# Designing a nanobody against a cyclin-dependent kinase regulatory subunit

Our target is a eukaryotic cyclin-dependent kinase regulatory subunit. The site we are looking at spans two helical stretches, carrying leucines and glutamates, and nearby loops, including the N-terminal tail.

Here is the target: MSKKQIYYSDKYTDEEFEYRHVVLPKQLSKLVPTSHLMTEEEWRGLGVQQSQGWIHYMIHKPEPHILLFRRPLPKD

And here is our starting nanobody: QVQLVESGGGLVQPGGSLRLSCAASGRSFSDYNLQSMAWFRQAPGQGLEAVATIIWKSGRPYYADSVKGRFTISRDNSKNTLYLQMNSLRAEDTAVYYCAAIVVDGEVALYWGQGTLVTVSS

Computed backbone of the complex, before any changes:
Amino acid sequence: MSKKQIYYSDKYTDEEFEYRHVVLPKQLSKLVPTSHLMTEEEWRGLGVQQSQGWIHYMIHKPEPHILLFRRPLPKD
Amino acid sequence: QVQLVESGGGLVQPGGSLRLSCAASGRSFSDYNLQSMAWFRQAPGQGLEAVATIIWKSGRPYYADSVKGRFTISRDNSKNTLYLQMNSLRAEDTAVYYCAAIVVDGEVALYWGQGTLVTVSS
């Protein structure tokens, strides 16, 4: 048994999206899919806890335990 | 603490089948915020490989490409038991298979079983 923290980055925006990255403990990296982007159910299954609307939008293949998230900015 | 105990390993010929089980002993999973469970394997002289994951609440499974169509992960929530049905076994499936549980309680905790050996040999 080991307890590890998940790191949640500060947020960054462009014109359309808010972004953040989430760093999993490395022992969980083997559970990160390499061939598809994770659904909300999938990344919550790895222990990620964040508000609704975040989309896993890119796989960082060199360091798959670093998860890249974005969500749409509020519209008018 | 939660202890995970695997069973069902053994010697089987190529093309054969085995069913692995992983049972919680000691504390109930209802005392923890269980997110998912998984099977991992480690062949002799190789690193640890994820085989399959199941989302505990929904039962939705996810598989490594190397086992898709041959292995089926499932769970019985009422018995706190995880299963792996392994069909069409190949020599490269030979490994120690480990059960793991992913629990969140402010932090992520990863519980591991002791492993069960599967040998696929003619």

We number each chain sequentially, without an antibody scheme. The binder's CDR1 loop meets target Gly45, CDR2 faces Glu41 and Glu42, and CDR3 runs along the tail and over Leu28. Every structure and binding outcome here is predicted, not measured. Each variant is built on, and compared with, the best design so far: the baseline.

## 1. Positions 36 and 107

Bearing the changes serine 36 to phenylalanine and glutamate 107 to tyrosine, the binder is predicted to bind far less strongly. In the baseline, its Ser36 hydrogen-bonds to the backbone of target Gly45, and its Glu107 rests against target Gln5. The variant has no reliable pose. A phenyl ring cannot make that bond, but either change could be responsible.

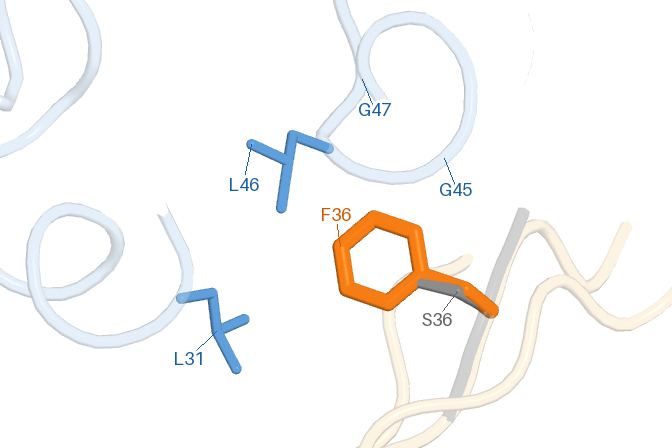
Serine 36 (gray) to phenylalanine (orange), overlaid on the earlier pose, with target Leu31, Gly45 and Leu46 (blue). The close-ups each come from a single predicted structure, whose polar contacts are dashed; the text follows the consensus of the predictions, so the two can differ.

## 2. Positions 62 and 102

With tyrosine 62 to tryptophan and isoleucine 102 to threonine, the binder's modelled hold loosens sharply. Its Tyr62 lies against target Glu42, and its Ile102 against target Leu28 and Leu46. Polar threonine may suit those leucines poorly, though we have no trustworthy structure to check.

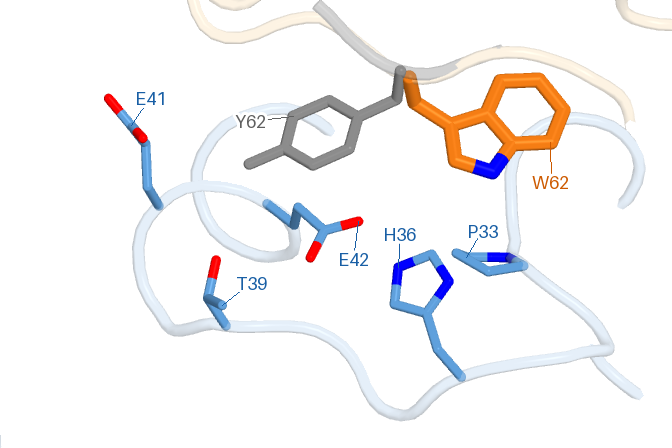
Tyrosine 62 to tryptophan, overlaid on the earlier pose, with target Pro33, Glu41 and Glu42.

## 3. Positions 102 and 104

There is reason to expect that isoleucine 102 to leucine and valine 104 to isoleucine make binding much weaker. These CDR3 positions cover the target's Leu28, Leu46, Gly47 and Gln49. Both stay hydrophobic, yet the variant cannot be placed with confidence, which suggests that shape matters here.

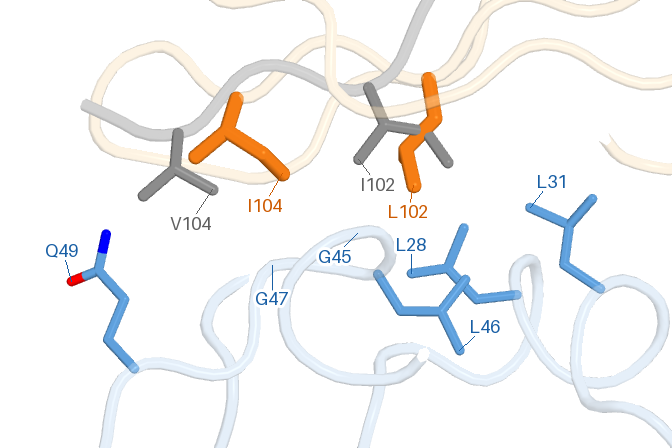
Isoleucine 102 to leucine and valine 104 to isoleucine, with target Leu28, Leu46, Gly47 and Gln49.

## 4. Positions 36 and 55

The variant with serine 36 to tyrosine and isoleucine 55 to alanine is one to drop: predicted binding is far worse. No convincing pose emerges. Again a ring replaces the small serine beside target Gly45, perhaps crowding it, while alanine shortens a side chain that leans on target Glu41.

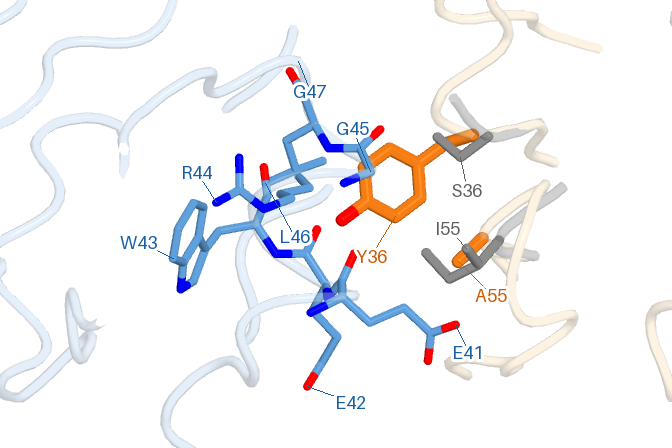
Serine 36 to tyrosine and isoleucine 55 to alanine, overlaid on the earlier pose, with target Glu41 through Gly47.

## 5. Positions 58 and 60

Bearing serine 58 to tyrosine and arginine 60 to tyrosine, the binder is expected to bind far less strongly. Both original CDR2 residues engage target Glu41, serine by a hydrogen bond and arginine by a salt bridge. Added bulk or lost charge could explain the result, but the new arrangement is uncertain.

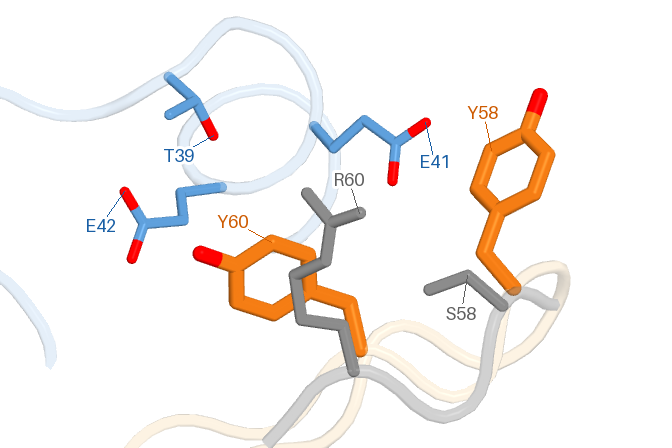
Serine 58 and arginine 60, each to tyrosine, with target Thr39, Glu41 and Glu42.

## 6. Positions 38 and 53

With alanine 38 to methionine and threonine 53 to glutamate, the computed hold loosens greatly. Both original residues only graze target Leu31, and the variant finds no dependable pose. Burying a charge beside leucine is usually costly, although methionine might also be too long.

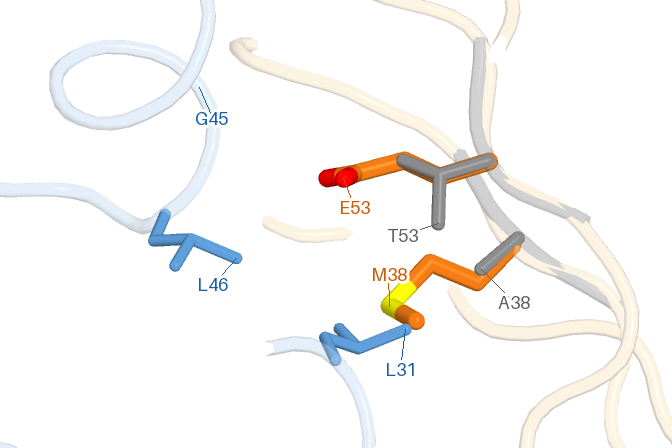
Alanine 38 to methionine and threonine 53 to glutamate, overlaid on the earlier pose, with target Leu31, Gly45 and Leu46.

## 7. Position 53

There is reason to expect that threonine 53 to tyrosine makes binding stronger. Where threonine hardly reaches target Leu31, the ring extends from CDR2 to Leu31, Gly45 and Leu46, and hydrogen-bonds to the backbone of Glu42. Binder Ile102 loses touch with Leu46, but filling this hydrophobic space seems to outweigh that. We carry Tyr53 into a new baseline.

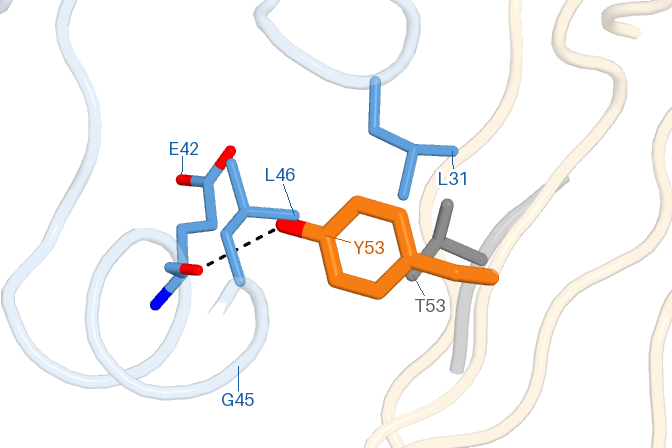
Threonine 53 to tyrosine, with target Leu31, Glu42, Gly45 and Leu46.

## 8. Position 60

The arginine 60 to histidine variant brings no real gain or loss in predicted binding. The salt bridge to target Glu41 gives way to a hydrogen bond, so a polar partner may be enough here. We keep arginine.

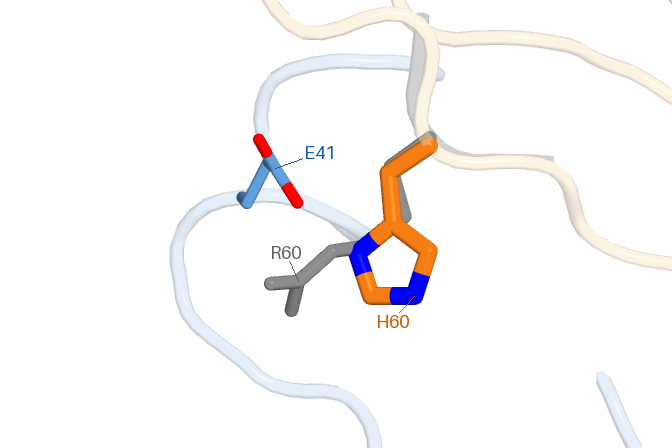
Arginine 60 to histidine, with target Glu41.

## 9. Position 110

Bearing leucine 110 to histidine, the binder is predicted to bind much less strongly. This CDR3 position keeps its backbone hydrogen bond with target Ser2, but now lies against that serine instead of target Leu28. The likely cost is the lost hydrophobic contact between two leucines.

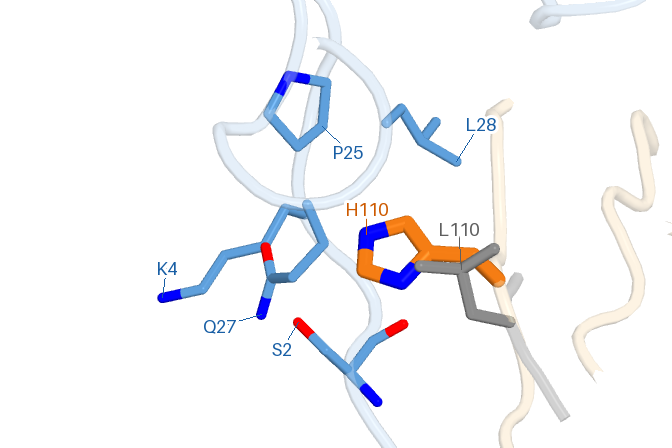
Leucine 110 to histidine, with target Ser2, Gln27 and Leu28.

## 10. Position 111

With tyrosine 111 to isoleucine, the modelled hold is essentially unchanged. Either side chain touches target Met1, so this end of CDR3 seems not to need a ring. The baseline keeps its tyrosine.

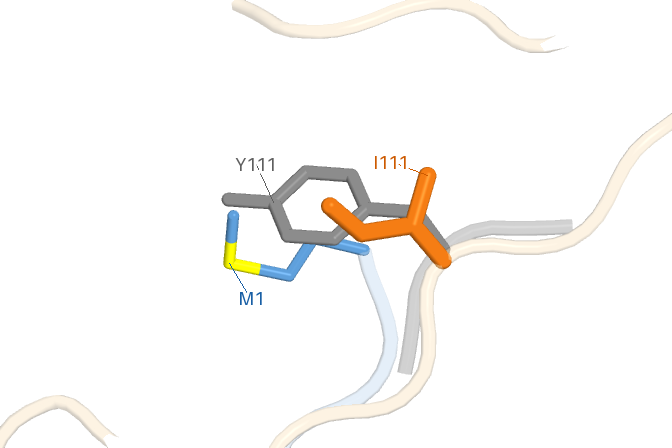
Tyrosine 111 to isoleucine, with target Met1.

## 11. Positions 35 and 62

There is reason to expect that glutamine 35 to arginine and tyrosine 62 to isoleucine make binding stronger. Binder position 35 stays on target Gly45 but leaves Arg44; position 62 stays on target Glu42 but gives up a hydrogen bond to Glu41.

So where is the gain? Possibly in other binder residues: Arg60 adds a salt bridge to target Glu42, Ala38 meets Leu31, and Ile102 regains Leu46. We cannot credit either change alone, and both join the baseline.

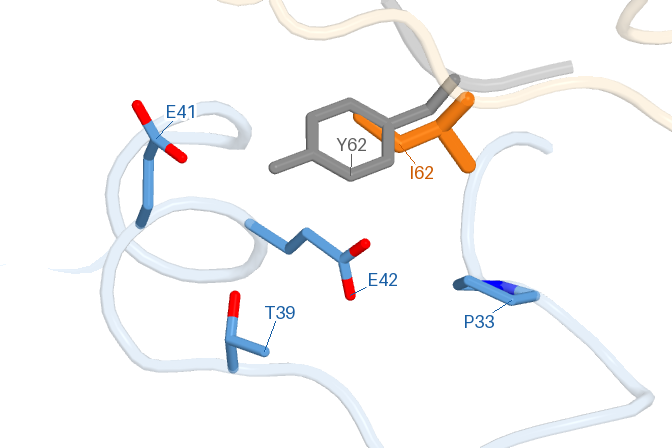
Tyrosine 62 to isoleucine, with target Pro33, Glu41 and Glu42.

## 12. Positions 53 and 109

The variant with tyrosine 53 to phenylalanine and alanine 109 to leucine comes out about even in computed binding. Phenylalanine still covers target Leu31 and Leu46 without the hydrogen bond to Glu42, while Leu109 reaches target Met1 as well as Lys3. The ring may matter more than its hydroxyl, unless the second change compensates. Neither goes forward.

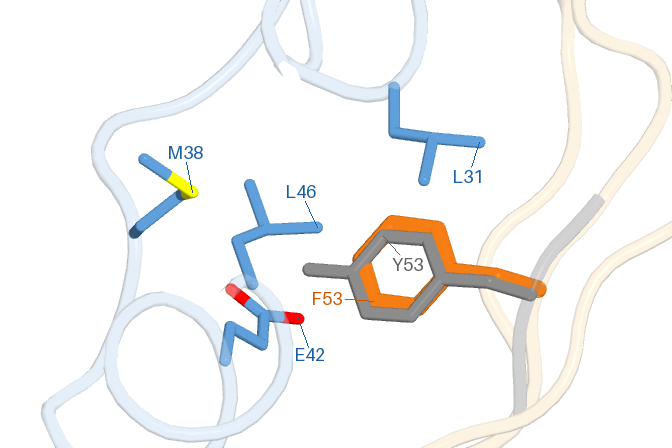
Tyrosine 53 to phenylalanine, with target Leu31, Glu42 and Leu46.

## 13. Positions 38 and 106

Bearing alanine 38 to tryptophan and glycine 106 to lysine, the binder is expected to bind far less strongly. In the baseline, its Ala38 sits against target Leu31, and its Gly106 backbone hydrogen-bonds to target Gln49. Tryptophan may not fit, or losing glycine may distort CDR3; without a credible pose, we cannot tell.

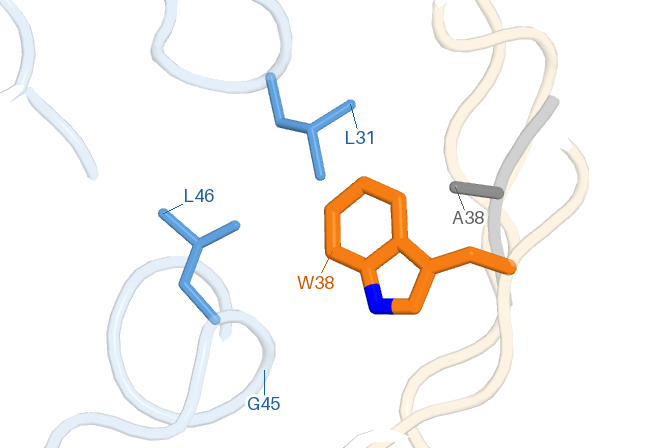
Alanine 38 to tryptophan, with target Leu31, Gly45 and Leu46.

## 14. Positions 55 and 102

With isoleucine 55 to leucine and isoleucine 102 to valine, the predicted hold loosens sharply. Leu55 touches target Glu42 as well as Glu41, but the shorter Val102 keeps only target Leu28 and loses Leu46. Binder Ala38 also leaves Leu31, and Tyr53 loses its hydrogen bond. Poorer coverage of the leucines is a plausible cause, though the changes are not separated.

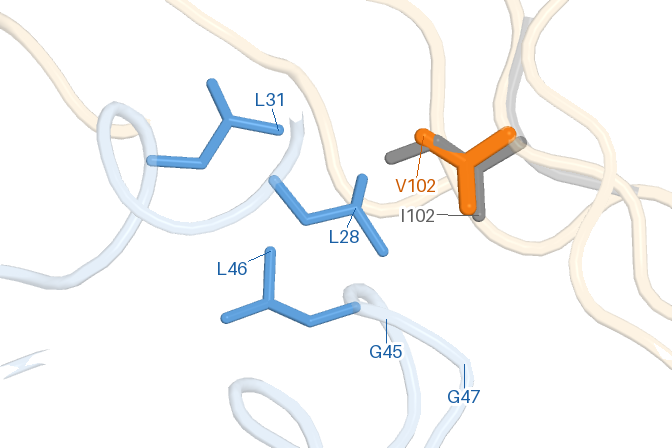
Isoleucine 102 to valine, with target Leu28, Leu31 and Leu46.

## 15. Position 53

There is reason to expect that tyrosine 53 to threonine makes binding much weaker. Back at its starting identity, this residue only brushes target Leu31 and loses both Leu46 and the bond to Glu42. As a lone change, it shows how much the modelled interface relies on this side chain.

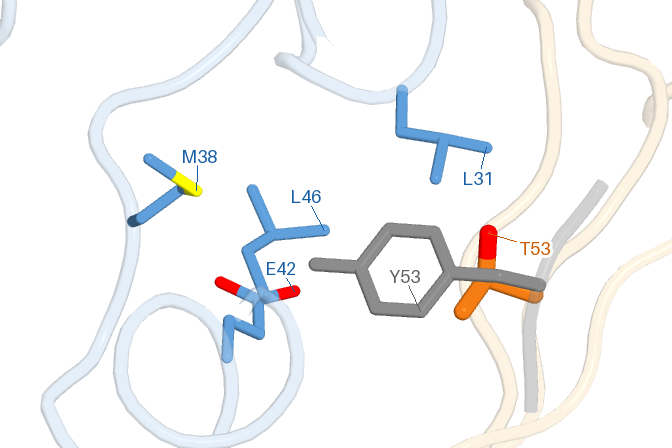
Tyrosine 53 to threonine, with target Leu31, Glu42 and Leu46.

## 16. Positions 53 and 109

The variant with tyrosine 53 to valine and alanine 109 to asparagine is one to drop: computed binding is far worse. Valine touches target Leu31 and Leu46 without the bond to Glu42, and position 109 shifts from target Lys3 to Met1. Phenylalanine lacks that bond too, so a likelier explanation is that binder Ala38 and Phe40 both lose Leu31. Either change could contribute.

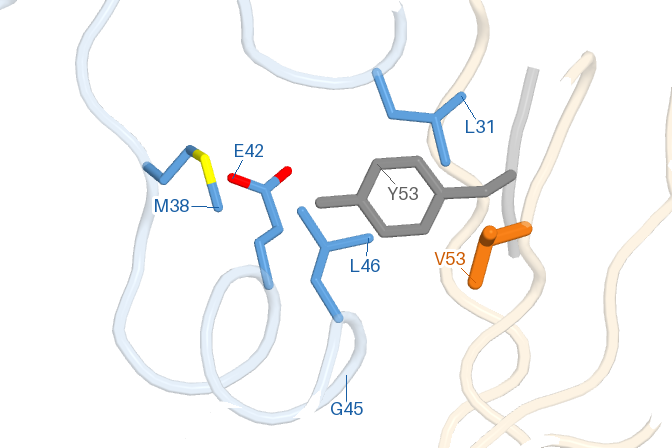
Tyrosine 53 to valine, with target Leu31, Glu42 and Leu46.

## What this target wants

Our best design is variant 11, carrying glutamine 35 to arginine, threonine 53 to tyrosine and tyrosine 62 to isoleucine. It is predicted to bind far better than the start, with a confidently modelled interface.

Here is its sequence: QVQLVESGGGLVQPGGSLRLSCAASGRSFSDYNLRSMAWFRQAPGQGLEAVAYIIWKSGRPIYADSVKGRFTISRDNSKNTLYLQMNSLRAEDTAVYYCAAIVVDGEVALYWGQGTLVTVSS

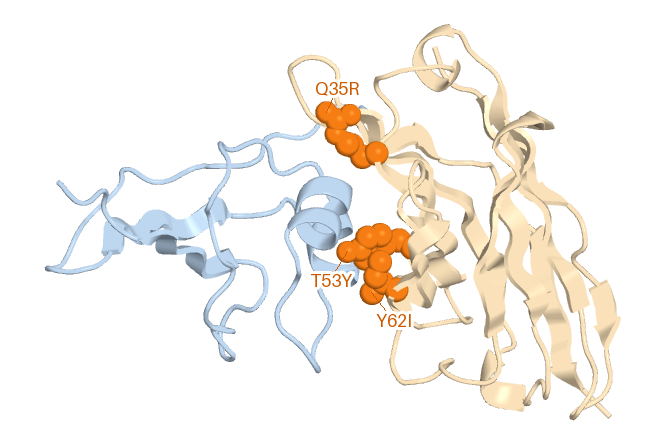
The final complex, with the target pale blue, the binder pale orange and the changed side chains as orange spheres.

The predictions favor close hydrophobic coverage of target Leu28, Leu31 and Leu46. On the binder, that means an aromatic ring at 53 and leucine at 110, both supported by single changes. It probably also means isoleucine at 102, although every replacement there comes with a second change.

Around that patch, they favor polar partners for target Glu41 and Glu42, supplied by binder Ser58 and Arg60, with histidine tolerated at 60. Binder Ile55 stays beside Glu41, and Arg35 and Ile62 are favored as a pair. CDR3 holds the target's tail through backbone hydrogen bonds at 108 and 110, while 111 accepts either tyrosine or isoleucine.

What should we avoid? The predictions argue against threonine at 53 and histidine at 110. Less certainly, because the evidence comes from paired changes, they also argue against bulky side chains at 36 and 38, and against reshaping the branched CDR3 residues at 102 and 104, even conservatively.